# Residue replacements in a nanobody designed against a DUF4398 protein

The target is a DUF4398 domain-containing protein from Nannocystis.

Target sequence: MPRLSLGLWLVLVFACGESPREVYTQGMKAEGEAERGPCKLVFDPQIGQNVISGDQIQSCLKGQEEALALYDKASALGLKDLDFERTRERARERAKRLQGMLTTLRELEQPEYPGGKAP

Starting nanobody, numbered sequentially along the chain: EVQLVESGGGLVQPGRSLTLSCAASGFTVSDYAMGWYRQAPGKQRELVAAIEGVVIDYADSVKGRFTISRDNAKNSIYLQMNSLRPEDTALYYCALPVKVVRGGRLEREHYWGQGTQVTVSS

Backbone model:
């Protein structure tokens, strides 16, 4: 690894400690913690199904975005495994859906006027 | 034609409970976001609780005291109000918010019921 390797060595020295696989594993761990925590649906007996609150959606999205950022970092470090790419794309799609849910809740909270119509 | 009919309001003492009902027709409640709103005299109408699919949400002032629910067989939504306080006094409305396109723009409209009065007083 002579002098082309010197440039590679300098990158390795400044990027010290984490391989693409280790970063991917960190992303999966962050995703799993979100799934077992704020992303977990809670049974509501009055509705008769599992539900998630707006506060939980906000916390769930934060955890999913942390996982996605780690997956994006693993990709930038060169990870190209097909299972990884599917995981990363699914995480991106989950984050989009959660963002859409929060946008809907925010729209429901907007002042009735202008555009609201009272009976 | 969309119709929403609220019922179940009344005069109650602080600390008591009420259940509000909203019977819907002209659409299937489980297919849409729906909400309970309230308007006290001299104040703007505010969201109290909302439900869409598995997503539920509450105003901070009612969390832990109010519960929204849905009965698909009766095409209705409900608001269970526990531990009522004088500041909960308001006209309560059931709503179906919709999005429409007018002049190439996405606008929000609401279908409202007539409202049901809740008065919490000693």
């Amino acid at each position: 690894m002579p002098r082309l390797s010197l440039g590679l060595w300098l990158v390795l020295v400044f990027a010290c400690g984490e391989s693409p696989r280790e970063v991917y594993t960190q992303g999966m761990k962050a995703e799993g913690e979100a799934e077992r925590g704020p992303c977990k649906l809670v049974f509501d007996p009055q509705i008769g199904q599992n539900v998630i609150s707006g506060d939980q959606i906000q916390s769930c999205l934060k955890g999913q975005e942390e996982a996605l950022a780690l997956y994006d970092k693993a990709s930038a470090l060169g990870l190209k495994d097909l299972d990884f790419e599917r995981t990363r794309e699914r995480a991106r799609e989950r984050a989009k859906r959660l963002q859409g849910m929060l946008t809907t809740l925010r729209e429901l909270e907007q002042p009735e006027y202008p555009g609201g119509k009272a009976p | 034609e969309v119709q929403l009919v609220e019922s179940g309001g009344g005069l109650v003492q602080p600390g008591r409970s009420l259940t509000l009902s909203c019977a819907a027709s002209g659409f299937t409640v489980s297919d849409y976001a729906m909400g309970w709103y309230r308007q006290a005299p001299g104040k703007q109408r505010e969201l109290v609780a909302a439900i869409e699919g598995v997503v539920i949400d509450y105003a901070d002032s009612v969390k832990g005291r109010f519960t929204i629910s849905r009965d698909n067989a009766k095409n209705s939504i409900y608001l269970q109000m526990n531990s009522l306080r004088p500041e909960d006094t308001a006209l309560y409305y059931c709503a179906l918010p919709v999005k429409v396109v007018r002049g190439g723009r996405l606008e929000r409209e609401h279908y409202w019921g007539q409202g049901t009065q809740v008065t919490v007083s000693s």

All structures and effects on binding described here come from a computational model and its scoring of the interface, not from measurement.

## Step 1: G53I and I56L

In the binder's CDR2, G53 grazes target Q49, while I56 rests against target V51 and forms main-chain hydrogen bonds with I52 and G54. Replacing both is predicted to impair binding, and the starting design remains the parent sequence. The variant cannot be placed reliably on the target. Added bulk at 53 or altered branching at 56 may disturb the backbone pairing.

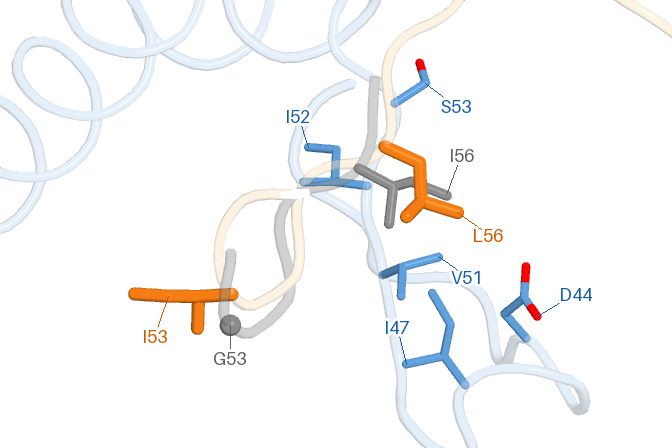
G53I and I56L near target I47, V51 and I52, with old side chains in gray, new ones in orange and target residues in blue. These views use one predicted model apiece and draw its polar contacts as dashes; the description keeps to bonds found in a majority of the models.

## Step 2: V54S, I56S and H110W

Binder V54 and I56 both pair with the backbone of target I52, whereas H110 in CDR3 has no lasting contact. The variant is inferior by the score and is dropped. Its position on the target is uncertain. Serine may provide too little nonpolar surface beside target V51, although no replacement is tested alone.

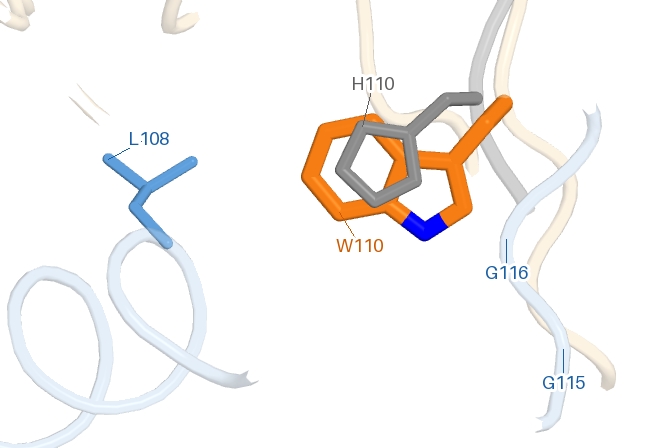
H110W, overlaid on the parent's pose, with target L108, G115 and G116.

## Step 3: D57T

Binder D57 in CDR2 touches target L105 and lies near the similarly charged target E109. Computed binding is essentially unchanged with threonine, so the parent sequence stays. T57 keeps the L105 contact, and binder Y37 gains one with target P111. Relieving the charge repulsion appears to be worth little in this background.

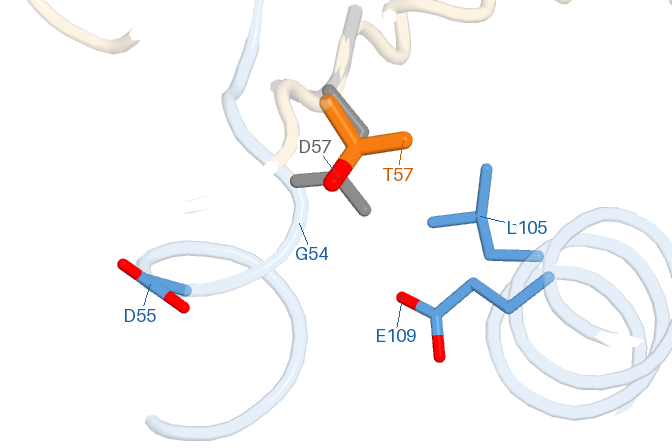
D57T among target G54, D55, L105 and E109.

## Step 4: I51F, D57R and R108K

Binder I51 in CDR2 has no stable partner, D57 meets target L105, and R108 in CDR3 leans on target E107. The variant is about level with the parent sequence by the score and is not adopted. It docks differently, with none of the new residues in steady contact, so the contacts do not explain the even result.

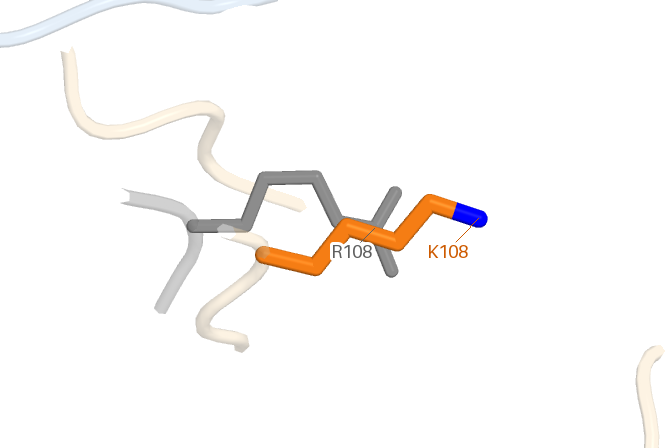
R108K, with the parent overlaid on the variant's pose and no target residue near enough to draw.

## Step 5: I51M and R108E

This step replaces the unengaged binder I51 together with R108, the neighbor of target E107. The result is a predicted loss, and neither replacement is kept. No dependable complex emerges. Glutamate at 108 would put a negative charge beside an acidic target residue, a plausible cause, though I51M may contribute.

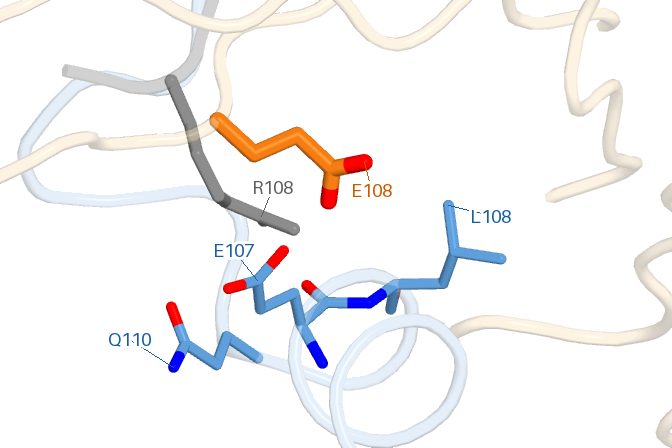
R108E on the parent's pose, beside target E107, L108 and Q110.

## Step 6: G53E, D57E and R108Q

Binder G53, D57 and R108 lie by target Q49, L105 and E107, respectively. Computed binding goes down when all three are replaced, and the parent sequence stands. The model gives no trustworthy arrangement from which to read contacts. The binder becomes more negative, which may suit the acidic target helix poorly.

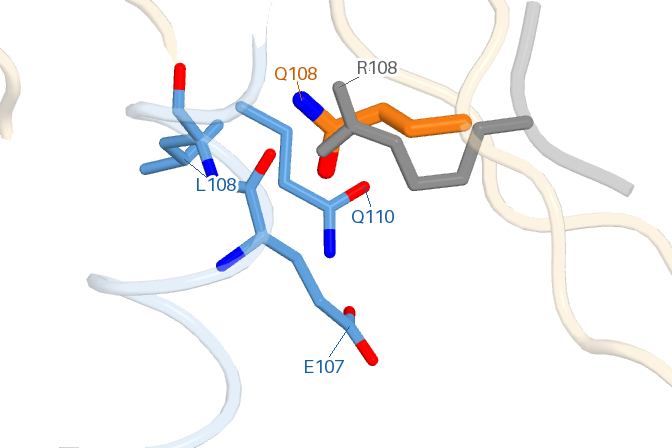
R108Q on the parent's pose, with target E107, L108 and Q110.

## Step 7: G53V, D57E and R108E

The same binder positions change again: G53 near target Q49, D57 near target L105 and E109, and R108 against target E107. This combination is predicted to diminish binding and is set aside. Its placement is also unresolved. Charge repulsion and crowding at 53 are both possible, but their effects cannot be separated.

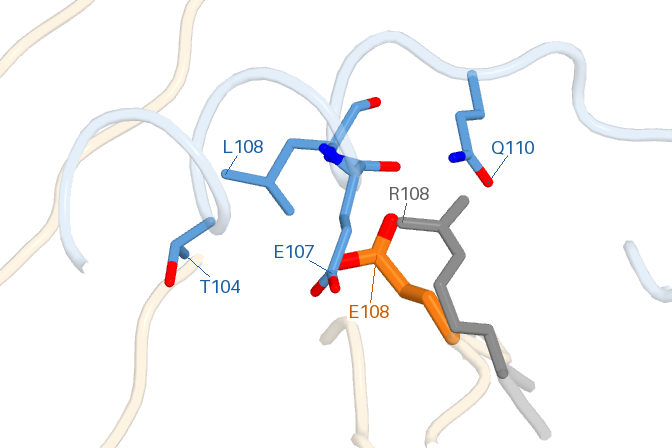
R108E on the parent's pose, near target T104, E107, L108 and Q110.

## Step 8: V55M and P97L

Binder V55 in CDR2 sits against target I57 and L105, and P97 in CDR3 meets target L108. The pair produces a large predicted gain and becomes the parent sequence.

M55 keeps the valine's partners and also reaches target M101, while L97 stays on L108. The binder shifts: its Y37 meets target P111, and its D57 bonds to the backbone of target G54 as I56 loses its own bond there. Longer nonpolar side chains probably fit the hydrophobic helical surface better, but the credit belongs to the pair.

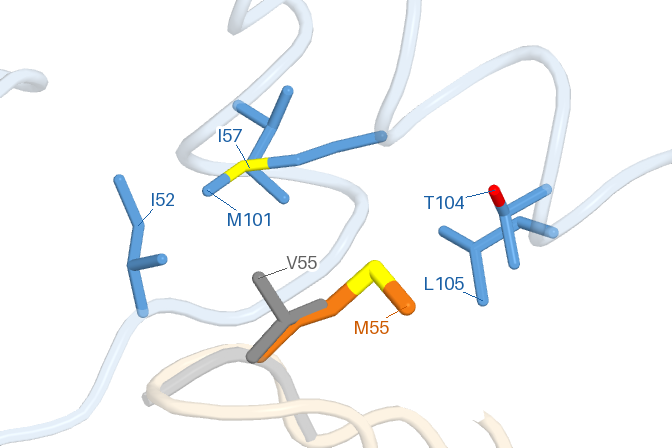
V55M among target I52, I57, M101, T104 and L105.

## Step 9: I56Y

Binder I56 now contacts target I47 and V51 and pairs with the backbone of I52. Tyrosine is predicted to improve binding and is carried forward.

Y56 keeps these interactions, extends over target I52 and S53, and restores the main-chain bond to G54. With a shift in pose, binder I51 reaches target I47, M55 reaches T104, and framework R70 pairs with the backbone of Q46. Binder D57 gives up target G54 and L105, and Y37 loses its packing against L108. The broad ring likely covers the target strand more fully, outweighing those losses.

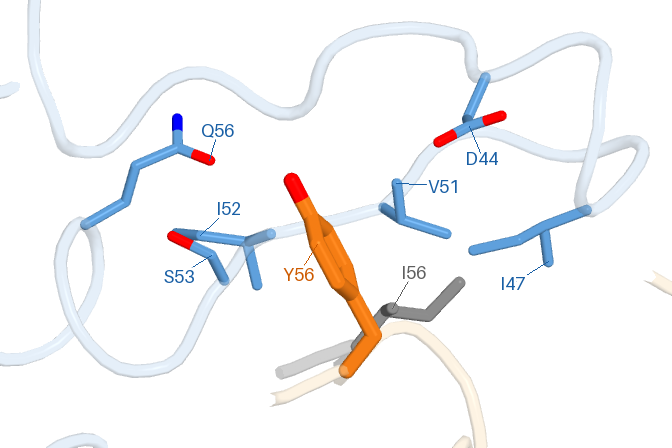
I56Y beside target D44, I47, V51, I52 and S53.

## Step 10: D57T, R108S and H110F

Binder D57 lies near the negative charge of target E109, R108 now forms a salt bridge with target E107, and H110 only brushes target E112. The variant is superior by the score, and all three replacements enter the parent sequence.

T57 touches target L105, S108 hydrogen-bonds to target E107, and F110 lies against target L108 and P111. Binder A50 and E52 gain contacts with target L108 and T104, respectively, and M55 trades T104 for G54. Binder V54 and R70 lose packing against target L41 and I47. The added hydrophobic coverage from F110 is a plausible explanation, since D57T alone is neutral in step 3, but no variant isolates it.

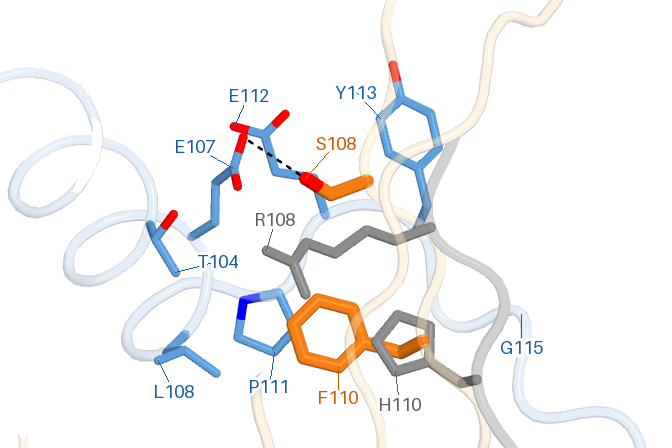
H110F and R108S with target T104, E107, L108, P111 and E112.

## Step 11: A33E

Binder A33 in CDR1 makes only glancing contact with target T104 and L108. Computed binding goes down sharply with glutamate, which is not retained. The nanobody adopts a different pose, in which E33 has no consistent partner. The original arrangement probably cannot accommodate a larger, charged group so near the target's leucine.

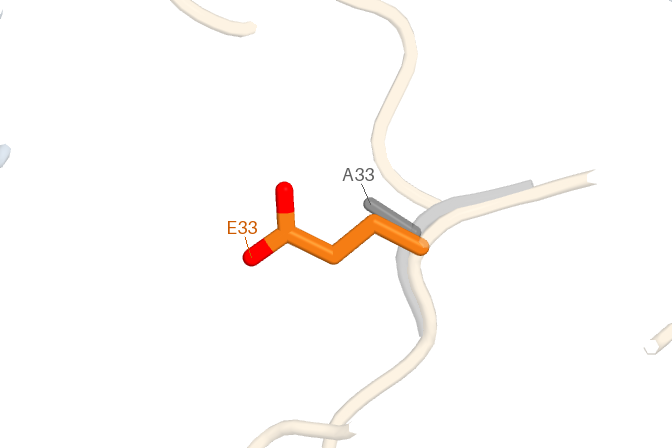
A33E, with the parent overlaid on the variant's pose and no target residue within drawing range.

## Step 12: A33M

The same binder alanine, at the edge of target T104 and L108, becomes methionine. This is predicted to impair binding, though less than glutamate, and alanine stays. M33 does reach target L108, but binder L97 loses its contact there. The two side chains appear to compete for space, and both replacements at 33 suggest a preference for a small residue.

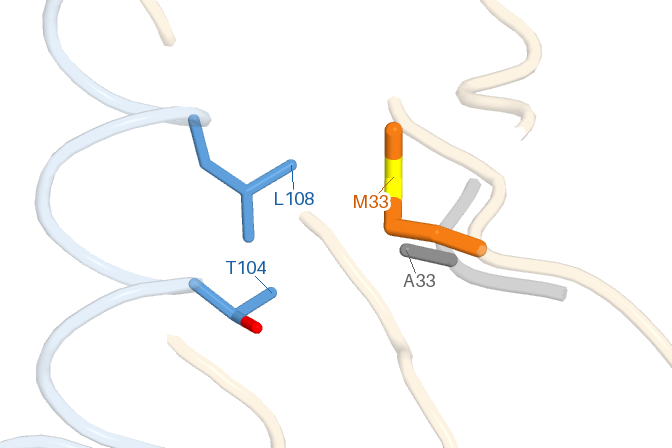
A33M next to target T104 and L108.

## Step 13: Y56L, K99L and F110M

Binder Y56 covers target I47 and V51 through S53, K99 in CDR3 forms a salt bridge with target E107, and F110 contacts target L108 and P111. The variant is far inferior by the score and is discarded. No reliable binding mode is found. Removing both aromatic rings and a charge pair probably weakens separate parts of the interface at once.

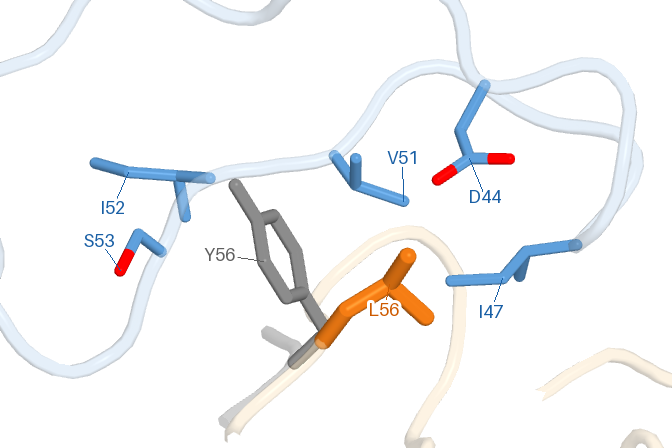
Y56L on the parent's pose, with target I47, V51, I52 and S53.

## Step 14: A50L, Y56L and L97Q

Binder A50 in CDR2 and L97 both touch target L108, while Y56 lies along the target strand around V51. The predicted loss is large, leaving the parent sequence in place. The complex is too uncertain to assign contacts. Leucine at 50 could crowd L108, glutamine brings polarity to that patch, and Y56L removes the ring; any of these may contribute.

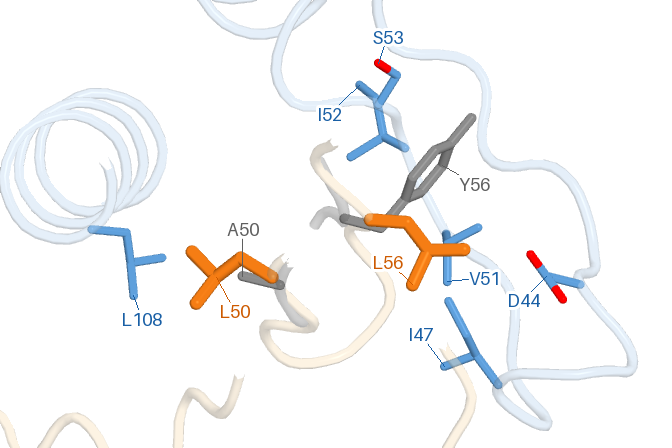
Y56L and A50L on the parent's pose, with target I47, V51, I52 and L108.

## Step 15: Y56Q

Binder Y56, which contacts target I47, V51, I52 and S53, is now replaced alone. Glutamine is predicted to diminish binding, so tyrosine is retained.

Q56 preserves the main-chain bonds and the V51 contact and adds a hydrogen bond to target D44, but loses the rest of the ring's packing. Binder A33 gains contact with target L108, while R70 loses hydrogen bonds to target I47 and Q49. Broad coverage seems more valuable here than an extra polar interaction.

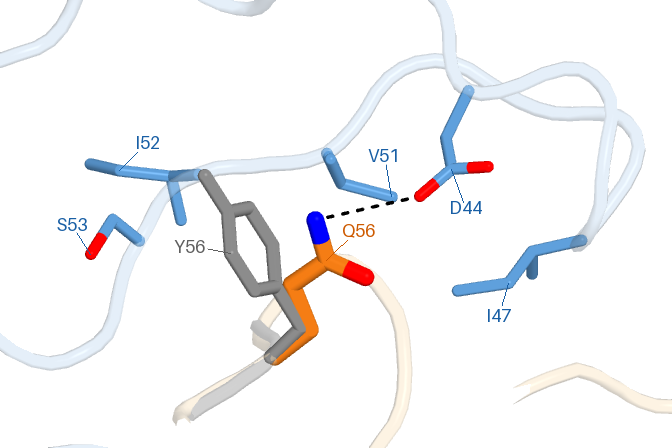
Y56Q near target D44, I47, V51, I52 and S53.

## Step 16: M55Y, E107D and E109D

Binder M55 nestles against target G54, I57 and L105, whereas the binder's own E107 and E109 in CDR3 have no persistent contacts. Computed binding goes down steeply, and the variant is dropped. It has no well-defined placement. A rigid ring may not fit where flexible methionine does, although the aspartates could also alter the CDR3 loop.

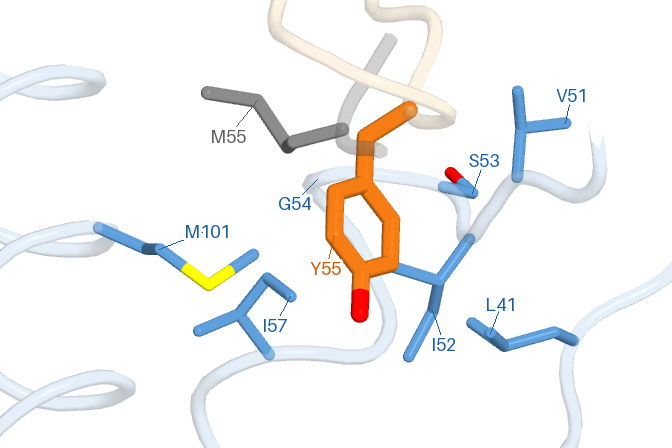
M55Y on the parent's pose, among target L41, I52, G54, I57 and M101.

## Step 17: E109W

Binder E109, which does not steadily engage the target, becomes tryptophan. The prediction shows no appreciable change, and the parent sequence is kept. W109 reaches target G115 and K117 near the C-terminus. That stretch may be too flexible for the extra contact to count.

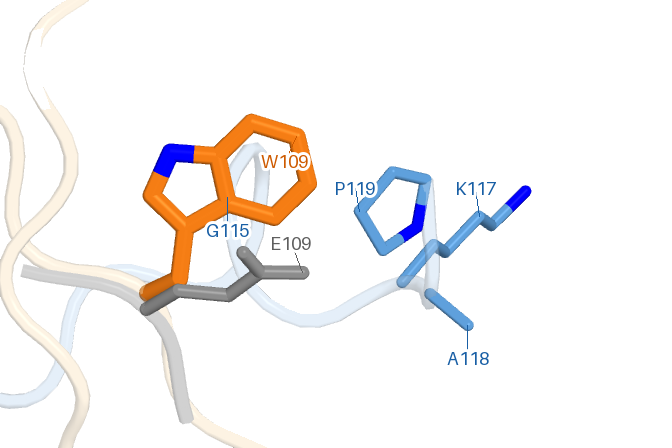
E109W beside target G115, K117, A118 and P119.

## Step 18: T57A

Binder T57 rests on target L105. Shortening it to alanine gives a predicted loss, so threonine stays. A57 only skims target G54 and L105, binder A50 loses target L108, and R70 loses its bond to the backbone of target I47. Threonine's extra bulk likely helps seat CDR2 against the helix.

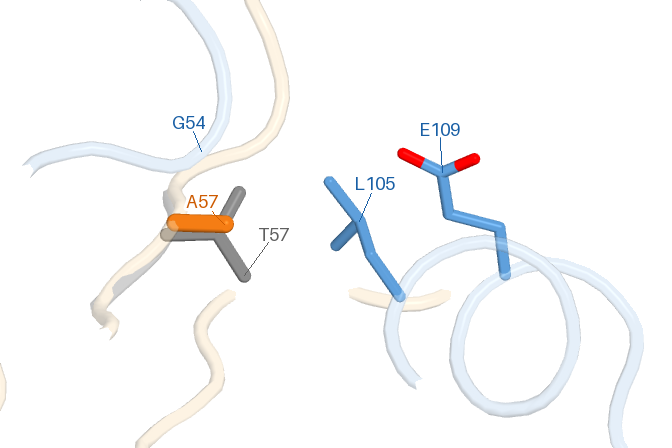
T57A with target G54, L105 and E109.

## The resulting design and the target's preferences

The best design is the parent sequence established in step 10, carrying V55M, I56Y, D57T, P97L, R108S and H110F. It is far superior to the start by the score, and its interface is predicted with confidence.

Final sequence: EVQLVESGGGLVQPGRSLTLSCAASGFTVSDYAMGWYRQAPGKQRELVAAIEGVMYTYADSVKGRFTISRDNAKNSIYLQMNSLRPEDTALYYCALLVKVVRGGRLESEFYWGQGTQVTVSS

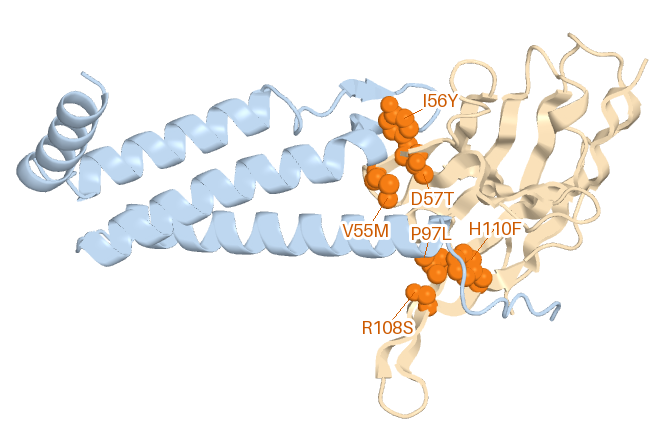
The whole final complex, with the target in pale blue, the binder in pale orange and side chains that differ from the start as orange spheres.

The predictions favor a binder that pairs with the target's strand and covers the nonpolar face of its helix. Binder positions 54 and 56 supply the backbone pairing, with aromatic tyrosine the best residue tried at 56. Flexible, hydrophobic methionine at 55 and threonine at 57 cover target L105. Binder L47, A50, L97 and F110 surround target L108 with nonpolar side chains, although the support for M55, L97 and F110 comes from combined replacements. Polar contacts border this core: binder K99 and S108 meet target E107, K63 meets target D55, and R70 bonds to target Q46, I47 and Q49.

The predictions argue against enlarging binder A33, giving up the ring at 56 or trimming 57 to alanine. Less directly, they disfavor replacing G53 and placing tyrosine at 55 or an acidic residue at 108. Extra contact with the target's tail brings no clear predicted benefit, so the better prospect is a close fit around target V51, L105 and L108.